# Designing a nanobody against a Prochlorococcus acyltransferase

A lysine sits beside a phenylalanine on a helix of 1-acyl-sn-glycerol-3-phosphate acyltransferase from Prochlorococcus, and all three binding loops (CDRs) of the starting nanobody reach it. The structures and changes in binding described here are computed predictions, not measurements.

Target sequence: MKHDIFQKLIYQLVSKLFVLPIYKFVFKGQLIGRENIPQKDSFIMVSNHGSLFDPPLLGHALGRNISFMAKAELFKIPFLGFVIKACGAYPVKRGIADKNTIRTACNKLSNNNCIGIFIDGTRQKNGRVNKPKQGAALLAFKNQKLLLPVAIVNSHRLIKFKFCIPFFSKIVIKVGKPVQPPQKSSRDDLNSVTMLLQDNINNLIG

Starting nanobody: QVQLVESGGGLVQVGGSLRLSCVVSGSILDLYDIGWYRQAPGKRREMVADIFIGFPPDYAGSVKGRFTISRDNAKKTSYLQMNNVKPEDTGVYYCRLMRGRSYWGQGTQVTVSS

Predicted complex (target, then binder):
């Protein structure tokens, strides 16, 4: 249906010409904890969510191809749908709590693709993890994959105002140590890992 | 080494019942997603029922209300209870376990006759 080579070229073009330069020069971006990023095996990246720009920033700044969920409606928009698909986004009707979304993510992980999950499921006004969901923990259990806690700091305030003059916030990406998948799928086991992820990400934020 | 053996297939009259079993060796059953699939003559293998950890059991529309998937973790066995069978239920039934990778049985033949 689609040309894989063409999609790879668009991904590299978007990354090198737009996403990474904007992160580095406009947002004065900084990546802390690069040594914690697994190099060979796929993993589940778990993060807070503060802005619409979090998926491209997180997906490209870590140096691994990370697939994110995106609302199915966005794929209907001619230019936007093509670009986000080329960048590795995949369509979902509901968030990570939906069975079909979990099944799709499992398929991507089984093909050694990294998955990105915003643990709250929605953007948060304060940029912190407030109401974590268990979907990431369930995915880790089902696929025996590491969970990589990542904090993106200040993305909820991309543009600040001082004396009615807009300017851009500095955005820092902090990568924590990988977390092991839960050993069982009980509610308590999944919740324990979910709470650990919340604590790790919020501690990284500060 | 995970191995799956299906059994319980055979000849059954239209409207009758049949219970398929999938016995698992080499691992603990409750760690896996479980699926039952079937392949009718000349057709592709299709999902019939599954137990996807974290969610209620799911069924293909053609068998919903007639088939029931279950498991007994102590006996390391998954069951597919087939009630009110129809001629279109004829085919080879396969058990599938999934955890990172898939494991398949060799299948058991079910034939529905009038």
């Amino acid at each position: 249906m689609k040309h894989d080579i063409f999609q790879k070229l668009i991904y590299q073009l978007v990354s090198k010409l737009f996403v990474l330069p904007i992160y580095k020069f406009v947002f004065k971006g900084q990546l802390i904890g690069r040594e914690n990023i697994p190099q060979k095996d796929s993993f589940i990246m778990v993060s807070n969510h503060g802005s619409l720009f979090d998926p491209p920033l997180l997906g490209h700044a870590l140096g691994r191809n990370i697939s994110f969920m995106a609302k199915a409606e966005l794929f209907k928009i001619p230019f936007l749908g093509f670009v986000i698909k080329a960048c590795g986004a995949y369509p979902v009707k509901r968030g990570i709590a939906d069975k079909n979304t979990i099944r799709t993510a499992c398929n991507k992980l089984s093909n050694n693709n990294c998955i990105g999950i915003f643990i709250d499921g929605t953007r948060q006004k304060n940029g912190r993890v407030n109401k974590p969901k268990q979907g990431a923990a369930l995915l880790a259990f089902k696929n025996q994959k590491l969970l990589l806690p990542v904090a993106i700091v200040n993305s909820h305030r991309l543009i600040k105002f001082k004396f009615c003059i807009p300017f851009f916030s500095k955005i820092v990406i902090k990568v924590g140590k990988p977390v092991q998948p839960p050993q069982k799928s009980s509610r308590d086991d999944l919740n324990s890992v979910t709470m650990l992820l919340q604590d790790n990400i919020n501690n990284l934020i500060g | 080494q995970v191995q799956l053996v299906e059994s319980g297939g055979g000849l059954v009259q239209v409207g009758g019942s049949l219970r398929l079993s999938c016995v698992v060796s080499g691992s603990i059953l409750d760690l896996y997603d479980i699926g039952w699939y079937r392949q009718a003559p000349g057709k592709r293998r299709e999902m019939v029922a599954d137990i996807f950890i974290g969610f209620p059991p799911d069924y293909a529309g053609s068998v919903k209300g007639r088939f029931t998937i279950s498991r007994d973790n102590a006996k390391k066995t998954s069951y597919l209870q087939m009630n009110n069978v129809k001629p279109e239920d004829t085919g080879v039934y396969y058990c599938r376990l999934m955890r990172g990778r898939s494991y398949w049985g060799q299948g058991t033949q079910v034939t529905v006759s009038s």

Numbering runs sequentially along each chain, without an antibody scheme. The lysine is the target's Lys142, which forms a salt bridge with the binder's Asp33 and hydrogen bonds with the backbones of binder Ile53 and Gly100. Its neighbour Phe141 meets binder Leu31, Ile53 and Arg99. In CDR2, Phe52 and Phe55 lie against the target's Lys99 and Ile102, while Asp50 and Asp58 pair with nearby positive charges. Each variant is made from the best design so far, called the working design, and compared with it.

1. Changing phenylalanine 55 to serine in CDR2 makes the modelled interaction far weaker. The ring had covered the target's Ala97, Asp98, Lys99 and Ile102, and without it the nanobody cannot be placed reliably. A small, polar serine probably cannot replace that broad nonpolar contact.

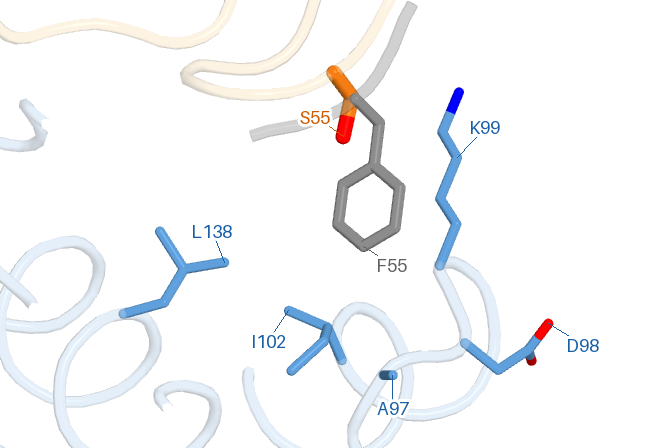
Phenylalanine 55 to serine, overlaid on the earlier pose, with the old side chain gray, the new one orange, and target residues including Lys99 and Ile102 blue. Dashes in these pictures mark polar contacts in a single prediction; some don't hold up in repeat predictions, and the text doesn't count them.

2. This variant combines aspartate 50 to glutamate, isoleucine 53 to tryptophan, aspartate 58 to glutamate and glycine 100 to glutamate, and is expected to be a much weaker binder. Both aspartates had formed salt bridges with target Lys99, and Asp50 also with target Arg103. Longer acids may spoil that spacing, or added bulk at 53 and 100 may crowd target Lys142, but no dependable structure emerges to distinguish these possibilities.

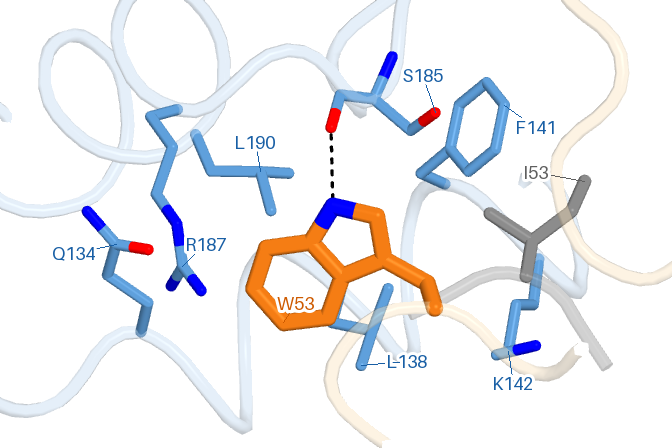
Isoleucine 53 to tryptophan, near target Leu138, Phe141 and Lys142.

3. Together, phenylalanine 52 to methionine, aspartate 58 to tyrosine and arginine 99 to glycine are predicted to diminish binding sharply. They remove a ring lying against target Lys99, Ile102, Arg103 and Lys142, a salt bridge to that same Lys99, and CDR3 contacts with target Phe141 and Gln144. The new arrangement is uncertain, and no single loss can take the blame.

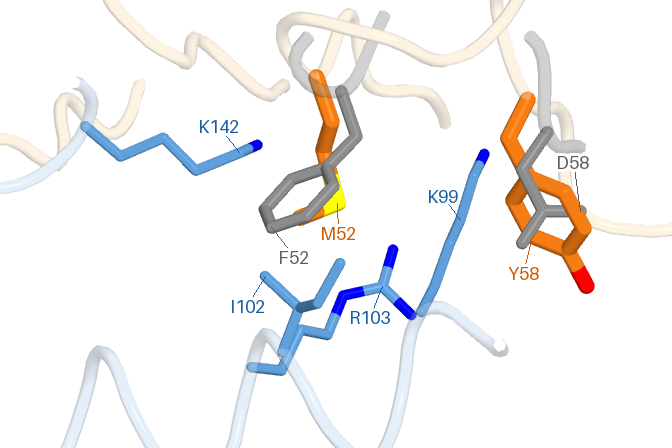
Phenylalanine 52 to methionine and aspartate 58 to tyrosine, with target Lys99, Ile102, Arg103 and Lys142.

4. With leucine 31 to aspartate in CDR1, the nanobody is less likely to bind, by the model. The aspartate still touches target Phe141, though a charged group is presumably a poorer partner for the ring than leucine. Elsewhere, binder Phe52 loses contact with target Lys142, and binder Asp58 loses its salt bridge to target Lys99.

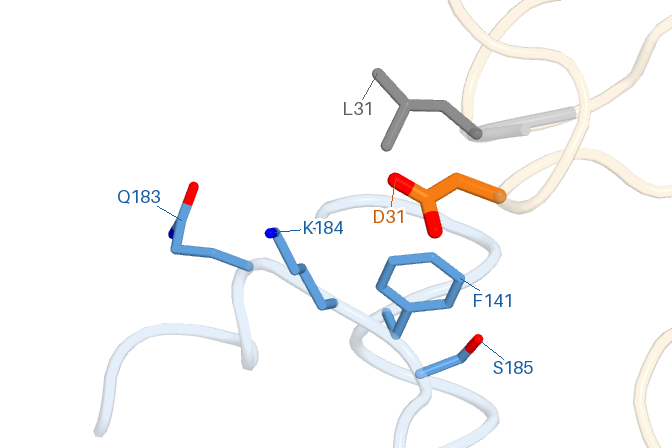
Leucine 31 to aspartate, beside target Phe141, Gln183, Lys184 and Ser185.

5. Arginine 99 to tyrosine in CDR3 is far inferior by the score. The arginine had rested against target Phe141 and Gln144, and the variant finds no convincing position on the target. A rigid ring may not fit where a flexible chain did.

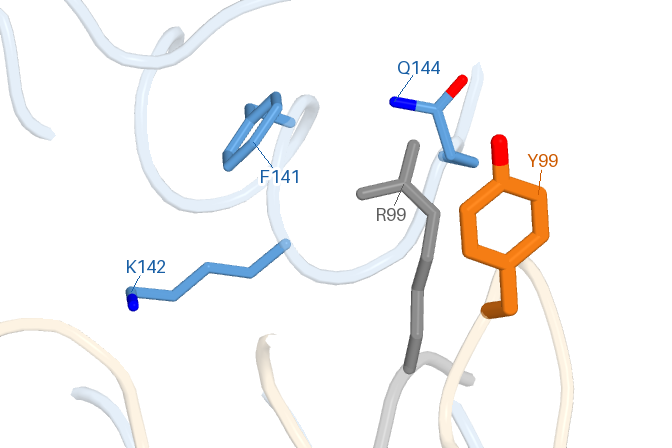
Arginine 99 to tyrosine, with target Phe141, Lys142 and Gln144.

6. When aspartate 33 to alanine joins isoleucine 53 to aspartate and proline 56 to valine, the modelled interaction gets much weaker. Pro56 had only grazed target Lys99, so likelier causes are removing the salt bridge to target Lys142 and putting a charge beside target Phe141. The predicted complex is too uncertain to confirm either.

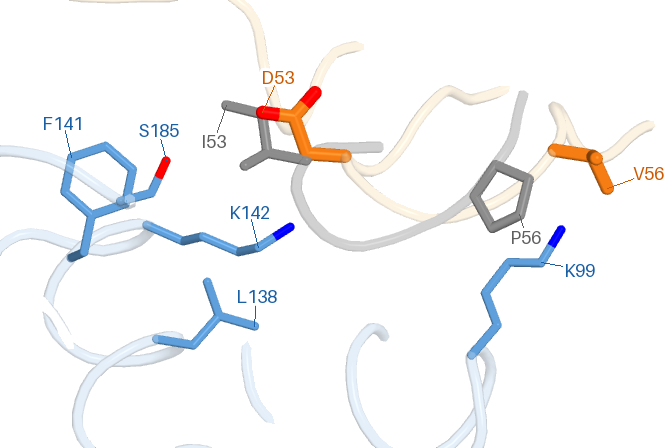
Isoleucine 53 to aspartate and proline 56 to valine, near target Lys99, Phe141 and Lys142.

7. Aspartate 30 to serine, leucine 31 to aspartate, arginine 96 to lysine and methionine 98 to phenylalanine are together predicted to boost binding. In CDR3, Phe98 settles against target Cys106, where methionine had no lasting contact. Asp31 still touches target Phe141 and adds a salt bridge to target Lys184, while Ser30 brushes target Ser185 and Lys96 has no steady partner. Binder Asp58 switches from target Lys99 to Arg103, and binder Phe52 loses target Lys142. Asp31 alone was unfavourable, so either its value depends on context or the other substitutions outweigh it. All four enter the working design.

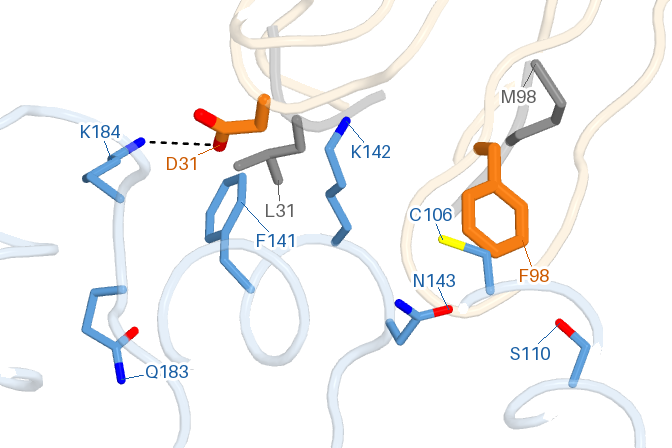
Leucine 31 to aspartate and methionine 98 to phenylalanine, with target Cys106, Phe141 and Lys184.

8. A variant carrying phenylalanine 55 to leucine, aspartate 58 to asparagine and phenylalanine 98 to tyrosine is much less likely to bind, by the model. It shrinks the side chain over target Ile102, neutralizes a partner of target Arg103 and adds a hydroxyl to the ring that met target Cys106. Any of these could explain why it has no well-defined placement.

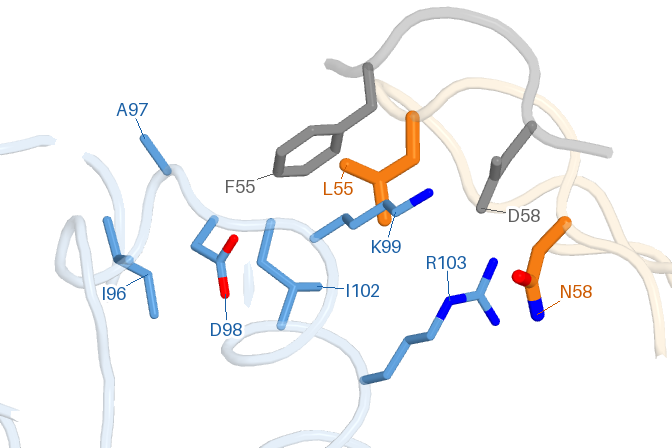
Phenylalanine 55 to leucine and aspartate 58 to asparagine, near target Lys99, Ile102 and Arg103.

9. Isoleucine 53 to valine in CDR2 weakens the modelled interaction. Valine keeps the backbone hydrogen bond to target Lys142 but, being one carbon smaller, no longer reaches target Phe141. Binder Asp31 also leaves that ring, and binder Phe55 loses target Asp98. A new hydrogen bond from binder Arg99 to target Gln183 apparently does not compensate.

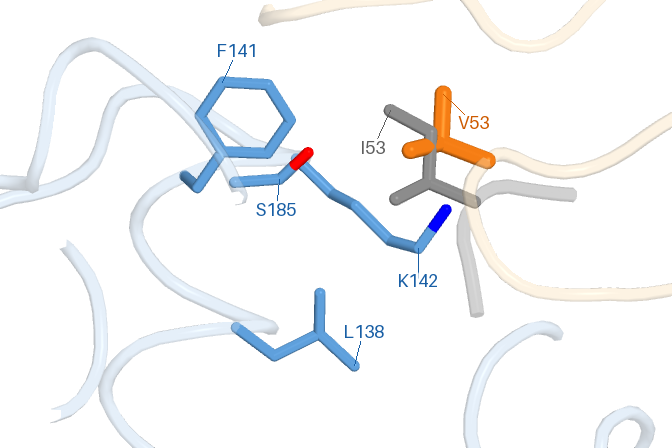
Isoleucine 53 to valine, beside target Leu138, Phe141 and Lys142.

10. Isoleucine 53 to valine, now with proline 57 to isoleucine and arginine 99 to alanine, is superior by the score. Val53 again keeps only its backbone bond, and neither Ile57 nor Ala99 holds a steady contact. However, binder Leu29 now meets target Phe141 and Gln144, the arginine's former partners, and binder Asp31 hydrogen bonds to target Ser185. Removing the arginine may make room for CDR1, though no variant isolates this. All three substitutions are kept, despite the loss of binder Asp58's bridge to target Arg103 and binder Gly100's bond to target Lys142.

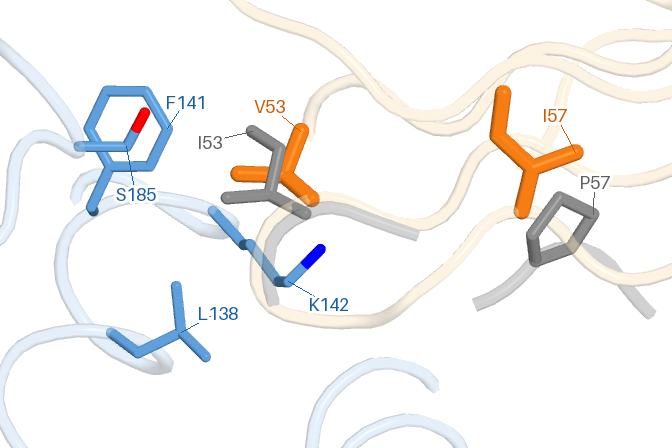
Isoleucine 53 to valine and proline 57 to isoleucine, with target Phe141, Lys142 and Ser185.

11. Leucine 29 to histidine, phenylalanine 52 to tyrosine, phenylalanine 55 to leucine and glycine 100 to serine are expected to give a far weaker binder. Both CDR2 rings over target Ile102 change, the contact with target Phe141 turns more polar, and a glycine skimming the target gains a side chain. Disrupted nonpolar packing is plausible, but there is no trustworthy complex to inspect.

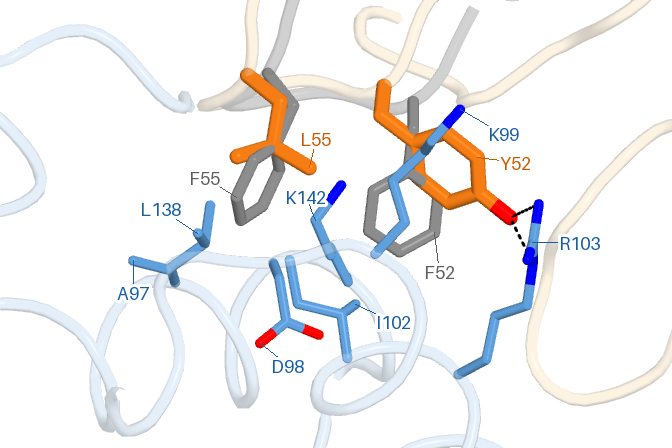
Phenylalanine 55 to leucine and phenylalanine 52 to tyrosine, near target Lys99, Ile102 and Arg103.

12. Combining leucine 29 to aspartate, aspartate 50 to glutamine and phenylalanine 55 to tryptophan is predicted to diminish binding greatly. Glutamine lacks the charge that paired with target Lys99 and Arg103, aspartate is an unlikely replacement for leucine against target Phe141, and tryptophan may be too large for the space by target Ile102. The model settles on no clear orientation.

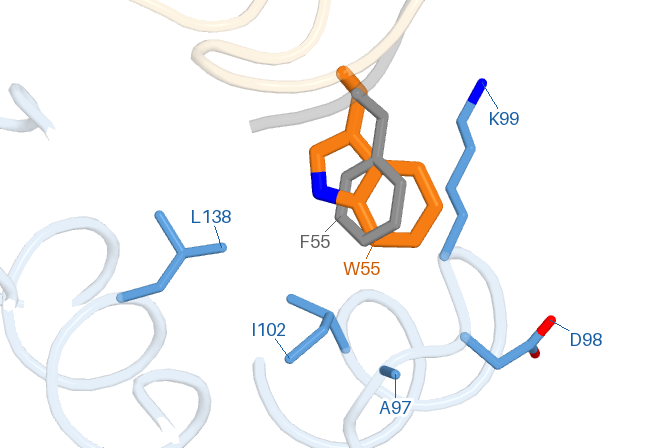
Phenylalanine 55 to tryptophan, overlaid on the earlier pose beside target Ala97, Asp98, Lys99 and Ile102.

13. Leucine 29 to tyrosine in CDR1 leaves predicted binding about the same. Tyrosine keeps target Gln144 but gives up Phe141, while binder Gly100 regains its backbone bond to target Lys142. The gain and loss may cancel, and the working design retains leucine.

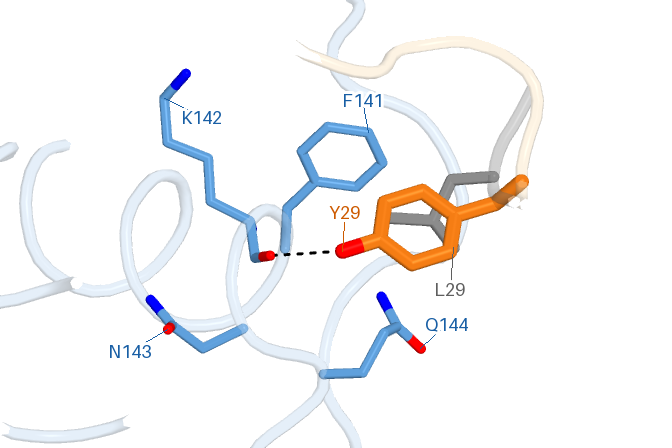
Leucine 29 to tyrosine, with target Phe141, Lys142, Asn143 and Gln144.

14. With aspartate 33 to glycine, glycine 100 to threonine and arginine 101 to tyrosine, the modelled interaction gets far weaker. The two CDR3 residues had touched the target only lightly, around its Ser110, whereas Asp33 held the salt bridge to target Lys142. As in variant 6, losing that acid is a reasonable suspect, but the unresolved pose leaves crowding in CDR3 possible too.

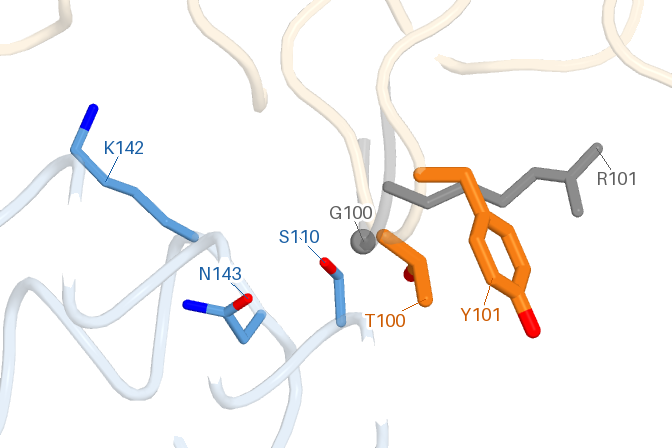
Glycine 100 to threonine and arginine 101 to tyrosine, overlaid on the earlier pose near target Ser110, Lys142 and Asn143.

15. Arginine 101 to lysine in CDR3 makes the nanobody more likely to bind, by the model. The arginine had grazed target Ser110 and the lysine has no steady contact, so the benefit seems indirect. Binder Leu29 gains target Lys142, binder Phe98 trades target Asn143 for Arg103, and the backbone of binder Gly100 bonds to target Asn107. The loop may be settling differently, and Lys101 joins the working design.

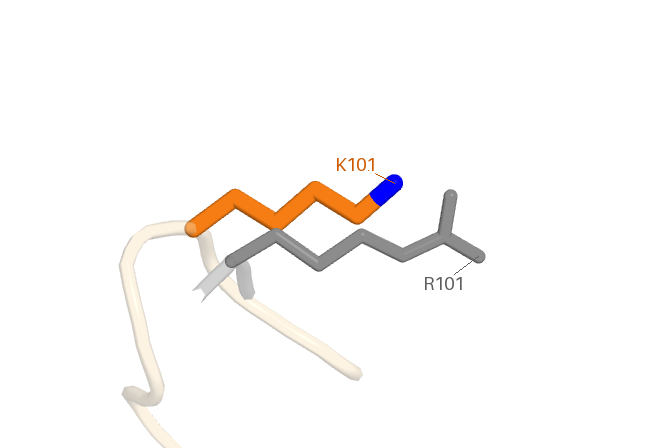
Arginine 101 to lysine, with the old binder laid onto the new pose.

16. The combination of phenylalanine 52 to methionine, valine 53 to aspartate, phenylalanine 55 to tyrosine and phenylalanine 98 to tryptophan is far inferior by the score. It alters the rings lining the target helix from Lys99 to Cys106 and puts a charge on the residue whose backbone holds target Lys142. No reliable pose results, and the effects cannot be separated.

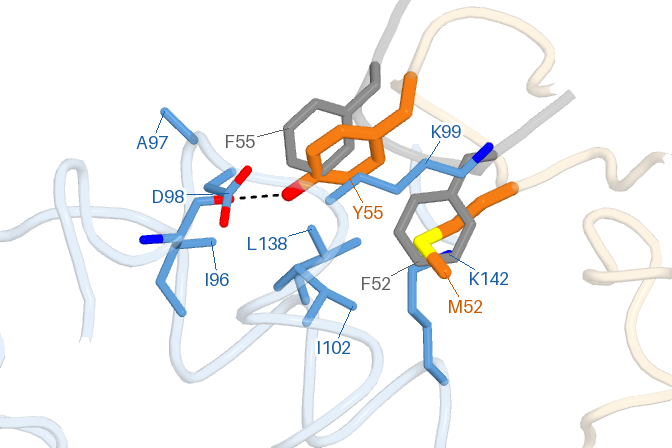
Phenylalanine 55 to tyrosine and phenylalanine 52 to methionine, with target Lys99, Ile102 and Lys142.

The best design is variant 15, which is expected to be a much stronger binder than the start. It carries Ser30, Asp31, Val53, Ile57, Lys96, Phe98, Ala99 and Lys101.

Final nanobody: QVQLVESGGGLVQVGGSLRLSCVVSGSILSDYDIGWYRQAPGKRREMVADIFVGFPIDYAGSVKGRFTISRDNAKKTSYLQMNNVKPEDTGVYYCKLFAGKSYWGQGTQVTVSS

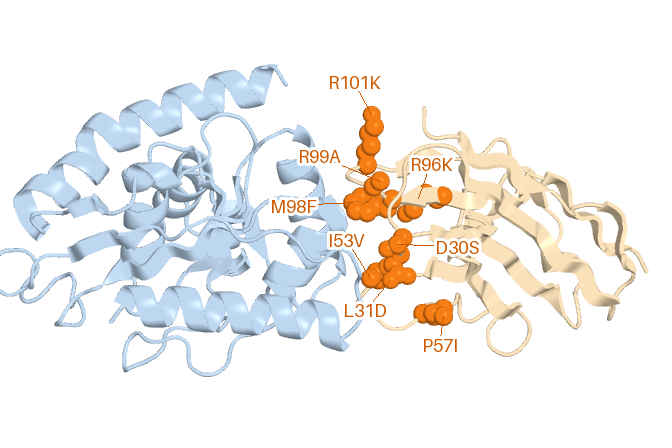
The whole final complex, with the target pale blue, the binder pale orange and side chains that differ from the start as orange spheres.

Against this target, the predictions favor phenylalanines at binder positions 52, 55 and 98, lying along the helix that bears Ile102, Arg103 and Cys106. They also favor short acids facing the target's positive charges: Asp33 for Lys142, Asp50 for Lys99 and Arg103, and Asp58 for Lys99. Of these binder positions, only 55 is tested alone, so the case for the others rests on contacts and combined substitutions.

Around target Phe141 and Lys142, the preferred arrangement joins binder Leu29, Asp31 and Val53 with a small Ala99. It appears to depend on context, since Asp31 and Val53 each lower predicted binding when introduced alone. Position 29 also tolerates tyrosine, and in CDR3 the model favors keeping Gly100, which bonds through its backbone, with lysine beside it at 101. The clearest things to avoid are serine at binder position 55 and tyrosine at 99. With less certainty, the predictions also argue against removing the interface acids, reshaping the three rings, or putting an acid or a bulky side chain at 53.